Variants of an antibody Fv against the molybdopterin synthase sulfur carrier subunit

The target was a bacterial molybdopterin synthase sulfur carrier subunit, with the sequence: MKLRILFFASLRDASGVGEKQMDVEPGQSVADLWQGVSAGFEQLPAKVLCAVNQEYVDNDYLLQEGDIEVAFFPPVTGG

The starting binder was an antibody Fv, with the heavy and light variable domains: VH: QVQLVQSGAEVKKPGASVKVSCKAFGYDFTDRFMHWVRQAPGQGLEWVGWIFPLVGVTNYAQKFQGRVTMTRDTSISTAYMELSRLRSDDTAVYYCARIGKKTSRVSIWGQGTMVTVSS VL: DIQMTQSPSSVSASVGDRVTIACRASESILKGVNWYQQRPGKAPQLLIYAASNLQSGVPSRFSGSGSGTDFTLTINSLQPEDFATYYCQQVYTTPYTFGGGTKLEIK

Predicted starting complex, target first:
């Protein structure tokens, strides 16, 4: 399935990438996706906050058919 | 009951600023993007921007860059939209909304806040 | 910015009629379309998400279809409560633009 991958705040600044499109297999976790897209960028953190289709998900969330967007944010304190 | 409750109507003069509040009830305020949409009298809907309350990151339509500021106070589950240097064509009802892309429970709208800009 | 061209701008119809409203995106948005109903003086209410999925509590006479650039909302057997204004919205990429609206009036 095709996903839009978005990088916000310091993640965008450190990677130089605001957006990319990828083919991703359903059943892949958000943590695995992050590990793949962040590879080769030493300044990117190992753990991030994630939203799928504009809803917060834990890093263990498994991507499903019908997911169209994954947004990554740097870690922050909060709710 | 999931609900968004907005602040009351405002009358402003050109050049002033307005700040509209949107209080969330019945869900975790930080887990979902909050959108702002406006509608001029007798006109269609216009997307203004979003804020992600968990991190405070915003995204504004280019038309509003430099005049709009979206903030939130997570301690009271409240989002804010401030629009500065008001002009008469900013007269509109301003809505806060949860707007979803996939799931059936994502779209909840506030009741709207009328902002009238007149001399 | 992705433009959403909605047609017709208004339609006059009778109870029991079938109405189709079209929305065209200026570039592919996959299935990233929401459809809303707005009654006078009220906030919009979601009818359809992801082009074709009914929101909970929406009557089955409403349906959506399309992918890519061309999308439709269909209302089968109009009821008196269906006379309202309808909007499409692309939710694929920001800014999340709306169509111009379709006012559905009683004939």
């Amino acid at each position: 399935m095709k996903l839009r991958i978005l990088f916000f705040a310091s993640l965008r600044d450190a990677s130089g990438v605001g957006e990319k499109q990828m083919d991703v297999e359903p059943g892949q976790s958000v943590a695995d996706l992050w590990q793949g897209v962040s590879a080769g960028f030493e300044q990117l953190p190992a753990k991030v906050l994630c939203a799928v289709n504009q809803e917060y998900v834990d890093n263990d969330y498994l991507l499903q058919e019908g997911d169209i967007e994954v947004a990554f944010f740097p870690p922050v304190t909060g709710g | 009951q999931v609900q968004l409750v907005q602040s009351g109507a405002e009358v402003k003069k050109p050049g002033a600023s307005v700040k509209v509040s949107c209080k969330a009830f019945g869900y975790d305020f930080t887990d979902r993007f909050m959108h702002w949409v406006r509608q001029a009298p007798g006109q269609g809907l216009e997307w203004v921007g979003w804020i992600f309350p968990l991190v405070g990151v915003t995204n504004y339509a280019q038309k509003f860059q430099g005049r709009v500021t979206m903030t939130r106070d997570t301690s009271i589950s409240t989002a804010y939209m401030e629009l500065s240097r008001l002009r008469s064509d900013d007269t509109a009802v301003y809505y806060c909304a949860r707007i979803g892309k996939k799931t059936s429970r994502v779209s909840i709208w506030g009741q709207g806040t009328m902002v009238t800009v007149s001399s | 910015d992705i433009q959403m061209t909605q047609s017709p701008s208004s339609v006059s119809a009778s109870v029991g009629d079938r109405v189709t409203i079209a929305c065209r995106a200026s570039e592919s948005i996959l299935k990233g379309v929401n459809w809303y109903q707005q009654r006078p003086g009220k906030a919009p209410q979601l009818l359809i998400y992801a082009a074709s999925n009914l929101q909970s509590g929406v009557p089955s006479r409403f349906s959506g279809s399309g992918s890519g650039t061309d999308f439709t909302l269909t209302i089968n057997s109009l009821q008196p409560e269906d006379f309202a204004t309808y909007y499409c919205q692309q939710v694929y990429t920001t800014p999340y633009t709306f169509g111009g609206g379709t006012k559905l009036e009683i004939k």

The site spanned several target strands, bearing R4, F8, A51, E69 and F73, and the adjoining loops, including N53 to Y56. The starting Fv met this surface with all three heavy-chain complementarity-determining regions (CDRs) and with CDR-L3. Residues were numbered sequentially along each chain, not by an antibody convention. All structures and effects on binding came from computational prediction, and none was measured.

1. The first candidate carried heavy F52->W, and predicted binding deteriorated sharply relative to the starting design. In CDR-H2, the phenylalanine had rested against target F73, whereas the variant could not be placed reliably on the target. The larger indole probably did not fit.

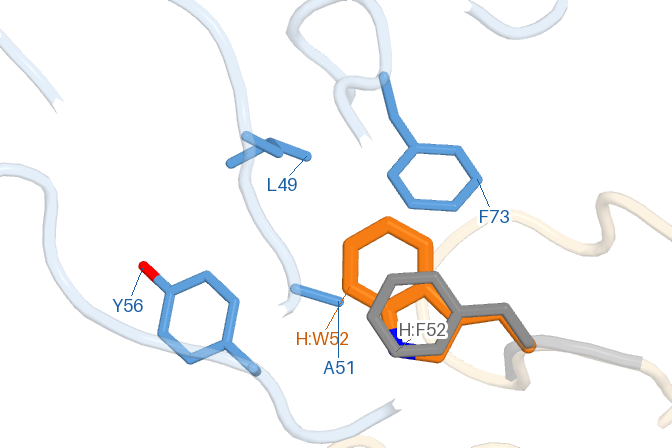
Heavy F52->W, laid onto the earlier pose near target L49, A51, Y56 and F73, with the old side chain gray, the new one orange and target residues blue. These views use one predicted model apiece and draw its polar contacts as dashes; only those that persist from model to model count as bonds in the text.

2. Introducing light L30->D was predicted to tighten binding, and the replacement was carried forward. Neither residue at this CDR-L1 position touched the target consistently, so direct contacts did not explain the gain.

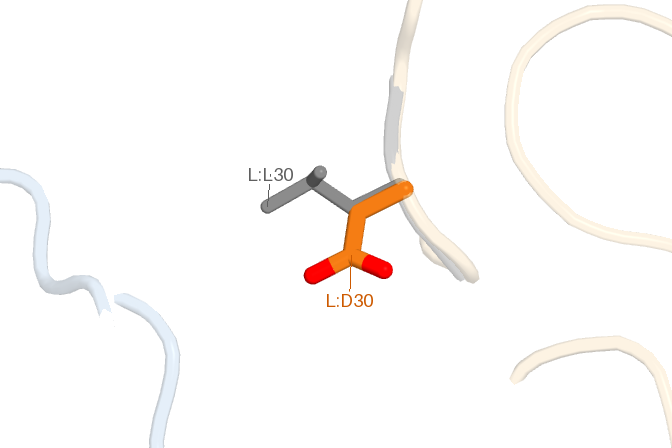
Light L30->D, with no target residue near enough to be drawn.

3. The interaction made by the light Y92->W variant kept roughly the predicted strength of the best design so far, and tyrosine was retained. Both CDR-L3 residues lay against target R4 and bonded to it through their backbone. Tryptophan gave up a hydrogen bond to target Q21 but reached target I68, perhaps an even exchange.

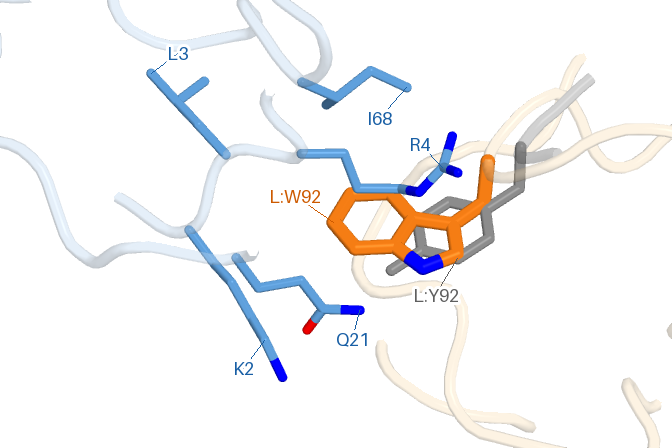
Light Y92->W beside target R4, Q21 and I68.

4. The complex with the heavy V55->F variant was modelled as far less tightly bound than the best design so far. This CDR-H2 valine had contacted target F73, and no dependable binding geometry emerged with phenylalanine. As at heavy position 52, there seemed to be little room for extra bulk.

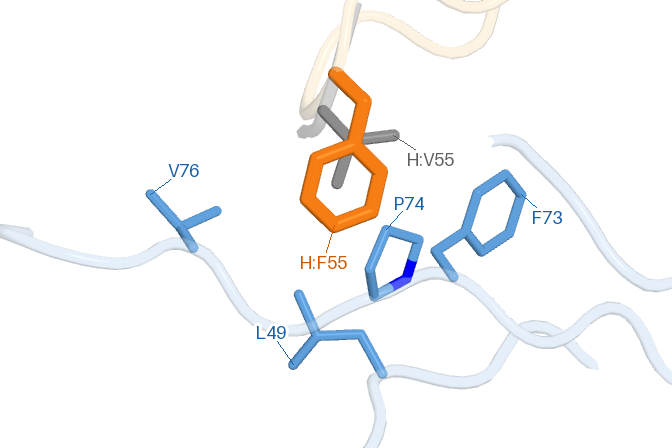
Heavy V55->F near target L49, F73, P74 and V76.

5. The predicted affinity conferred by light T93->V roughly equalled that of the best design so far, and the replacement was not kept. The CDR-L3 threonine had hydrogen-bonded to target R4, while the similarly shaped valine simply leaned against it. The hydroxyl therefore appeared dispensable.

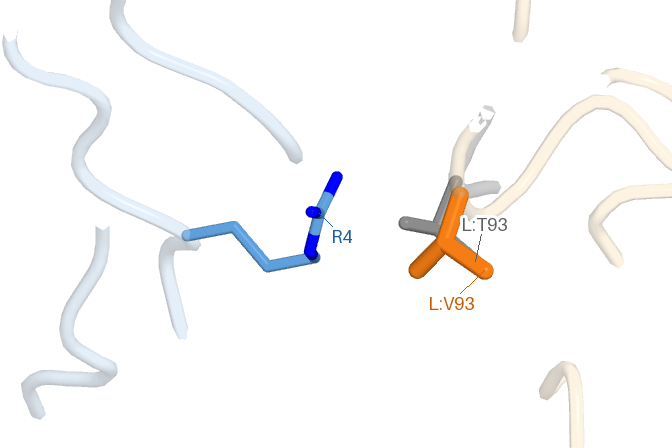
Light T93->V beside target R4.

6. With heavy F33->L, predicted binding deteriorated greatly relative to the best design so far. This CDR-H1 phenylalanine had nestled among target A51, Q54 and F73, its backbone hydrogen-bonded to that of Q54. The leucine variant had no reliable placement, suggesting that a smaller, branched hydrophobic group could not stand in for the flat ring.

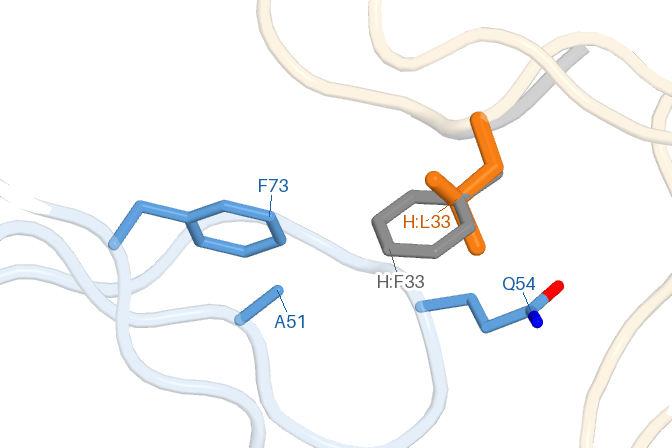
Heavy F33->L, laid onto the earlier pose among target A51, Q54 and F73.

7. Introducing heavy H35->S was expected to make binding weaker than in the best design so far. The CDR-H1 histidine had hydrogen-bonded to target Q54, whereas serine, probably too short, made no lasting contact. Heavy D31 also lost its packing against target Y56, and heavy K102 against target G66, hinting at a wider shift.

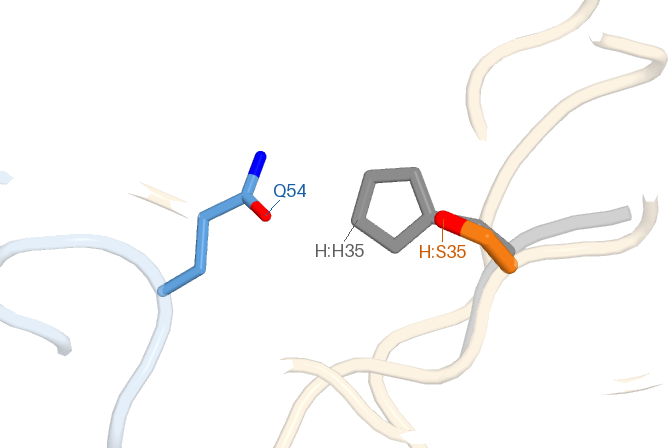
Heavy H35->S near target Q54.

8. The interaction made by the heavy H35->G variant lost much of its predicted strength against the best design so far. Glycine left no side chain to bond with target Q54, and the geometry of the complex became uncertain. A cavity or added backbone flexibility may explain why it fared worse than serine.

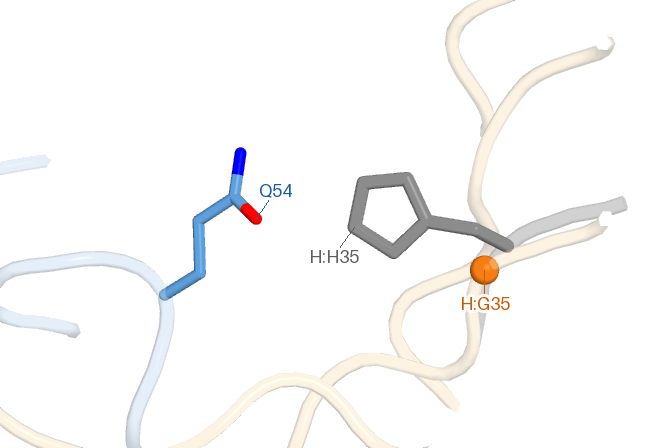
Heavy H35->G near target Q54.

9. The heavy F33->G variant was predicted to bind far less tightly than the best design so far. The ring that had contacted target A51, Q54 and F73 was gone, and no trustworthy arrangement was found. Since glycine could still have offered a backbone hydrogen bond, the loss pointed again to the side chain.

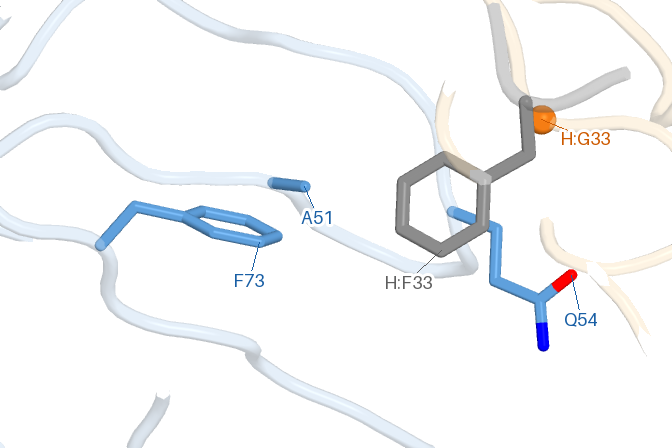
Heavy F33->G among target A51, Q54 and F73.

10. The computed affinity conferred by heavy D31->I about matched that of the best design so far, which stayed unchanged. Both CDR-H1 residues lay against target Y56 and formed a backbone-to-backbone hydrogen bond with it. Reliance on the main chain could explain why charged and hydrophobic residues served alike.

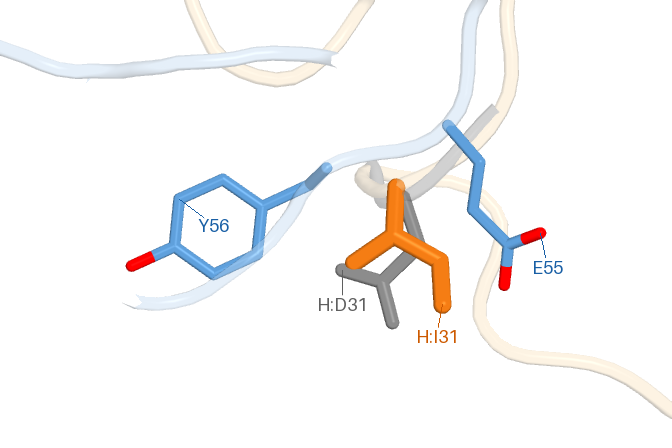
Heavy D31->I beside target E55 and Y56.

11. For heavy L54->R, predicted binding persisted essentially unchanged from the best design so far, and leucine was retained. Arginine preserved this CDR-H2 position's contact with target Y56, plausibly through its aliphatic stem. Heavy D31 ceased to pack against that tyrosine, at no evident net cost.

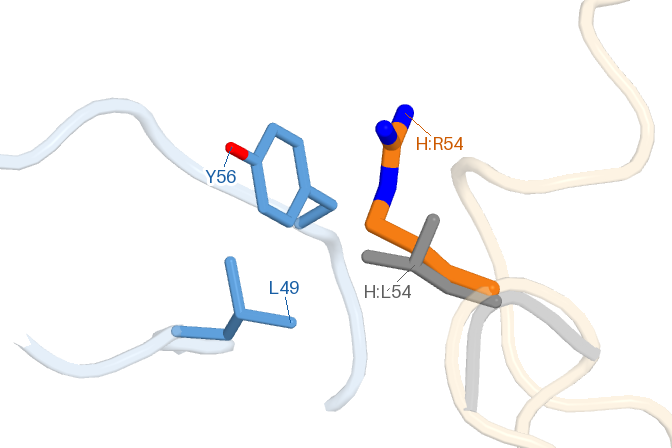
Heavy L54->R near target L49 and Y56.

12. Introducing heavy K102->G was expected to make binding tighter, and this candidate became the best design so far. The CDR-H3 lysine had hydrogen-bonded to the backbone of target E65 and rested on target G66, whereas glycine only grazed target N53, G66 and I68. These contacts did not account for the gain, although glycine may have let the loop settle more comfortably.

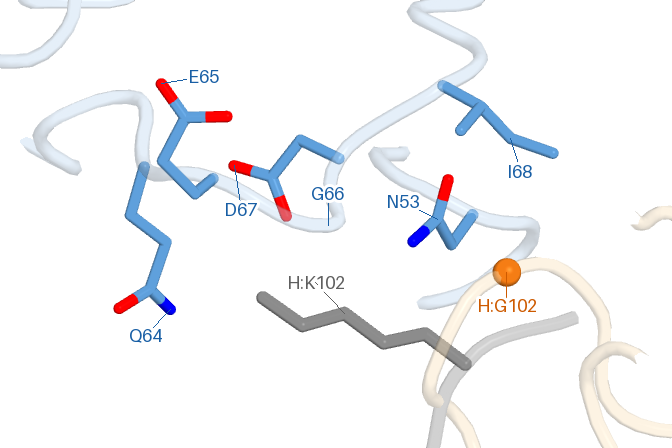
Heavy K102->G near target N53, E65, G66, D67 and I68.

13. The interaction made by the variant combining heavy R32->S and heavy H35->L was predicted to lose a great deal of strength against the best design so far. In CDR-H1, arginine had packed against target E55 and formed a salt bridge with it, while histidine had bonded to target Q54. Serine lacked the charge and leucine the polar atoms, and the variant could not be positioned with confidence. The contributions of the two replacements could not be separated.

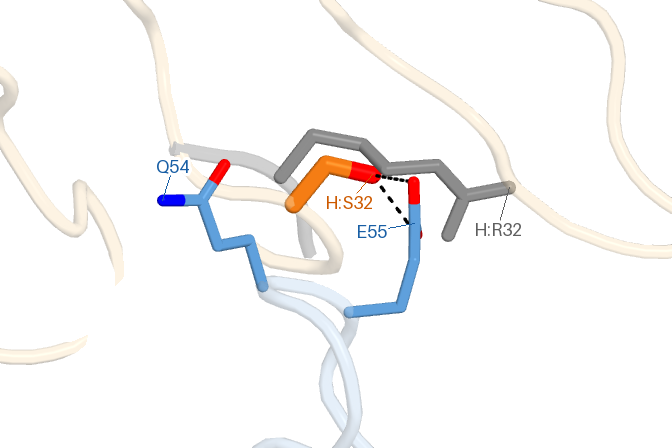
Heavy R32->S near target Q54 and E55.

14. The variant combining heavy D31->H and heavy S104->N was modelled as binding more tightly than the best design so far, and both replacements were carried forward. Histidine kept the packing and backbone hydrogen bond with target Y56. In CDR-H3, where serine had made no persistent contact, asparagine hydrogen-bonded to the backbone of target N53. Its longer amide may have helped, but neither replacement was tested alone.

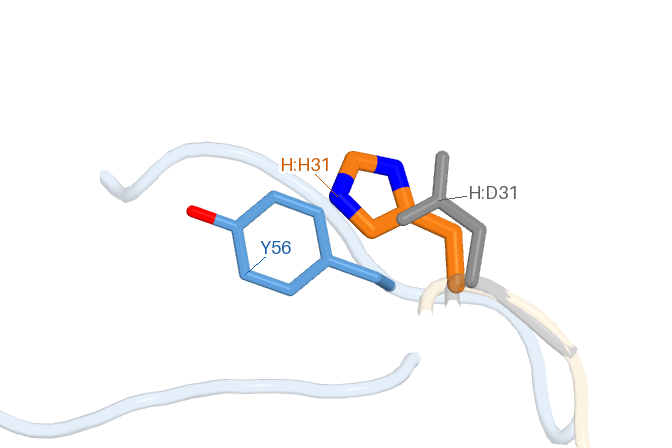
Heavy D31->H beside target Y56.

15. The predicted affinity conferred by heavy F33->L, now in the updated background, trailed far behind that of the best design so far. Leucine kept the backbone bond and packing with target Q54 but lost target A51 and F73, and heavy F52 also parted from A51. A new contact between heavy W50 and target F73, and a salt bridge between heavy R98 and target E55, evidently did not compensate.

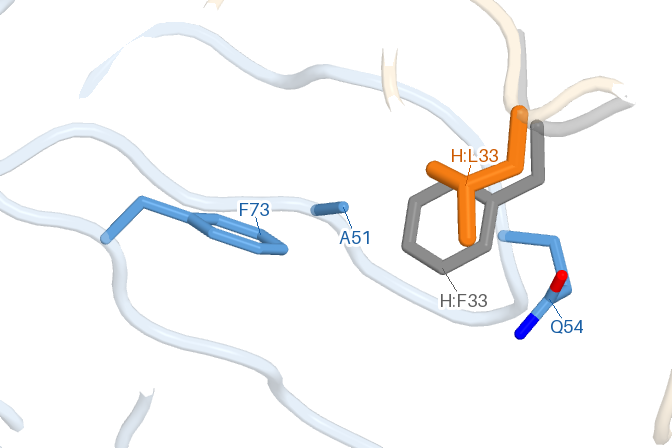
Heavy F33->L among target A51, Q54 and F73.

16. With heavy V106->I, predicted binding deteriorated severely relative to the best design so far. Neither residue at this CDR-H3 position engaged the target steadily. However, heavy K101 lost its backbone hydrogen bond to target N53 and its packing against target N53 and Q54, while heavy I99 and N104 came into contact with Q54. The additional carbon may have acted indirectly by reshaping the loop.

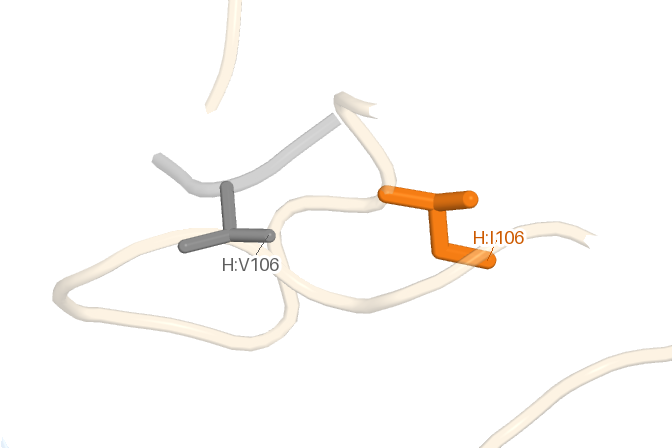
Heavy V106->I, with the old binder laid onto the new pose and no target residue near enough to be drawn.

The best design overall was candidate 14, which carried light L30->D with heavy D31->H, K102->G and S104->N. Its interface was modelled with confidence, and it was predicted to bind far better than the starting design.

Its sequences were: VH: QVQLVQSGAEVKKPGASVKVSCKAFGYDFTHRFMHWVRQAPGQGLEWVGWIFPLVGVTNYAQKFQGRVTMTRDTSISTAYMELSRLRSDDTAVYYCARIGKGTNRVSIWGQGTMVTVSS VL: DIQMTQSPSSVSASVGDRVTIACRASESIDKGVNWYQQRPGKAPQLLIYAASNLQSGVPSRFSGSGSGTDFTLTINSLQPEDFATYYCQQVYTTPYTFGGGTKLEIK

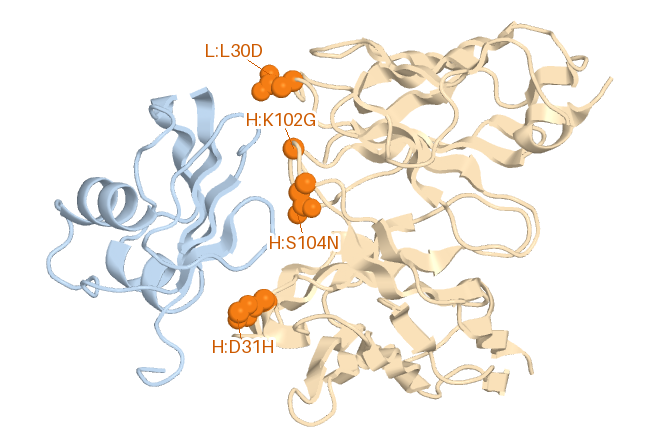
The final complex, with the target pale blue, the binder pale orange and the side chains that differ from the start as orange spheres.

Taken together, the predictions favored a closely fitted hydrophobic cluster around target A51 and F73, with phenylalanine at heavy 33 and 52 and a compact valine at heavy 55. Beside it they favored histidine at heavy 35 as a hydrogen-bond partner for target Q54. Salt bridges from heavy R32 to target E55 and from heavy K101 to target E69 remained in the best design, though neither was tested in isolation. Glycine at heavy 102, aspartate at light 30, and the pairing of heavy H31 with N104 were also preferred, while heavy 54 and light 92 and 93 tolerated the replacements tried. The predictions argued against shrinking heavy 33 or 35, and against enlarging heavy 52, 55 or 106, even though the last made no steady contact with the target.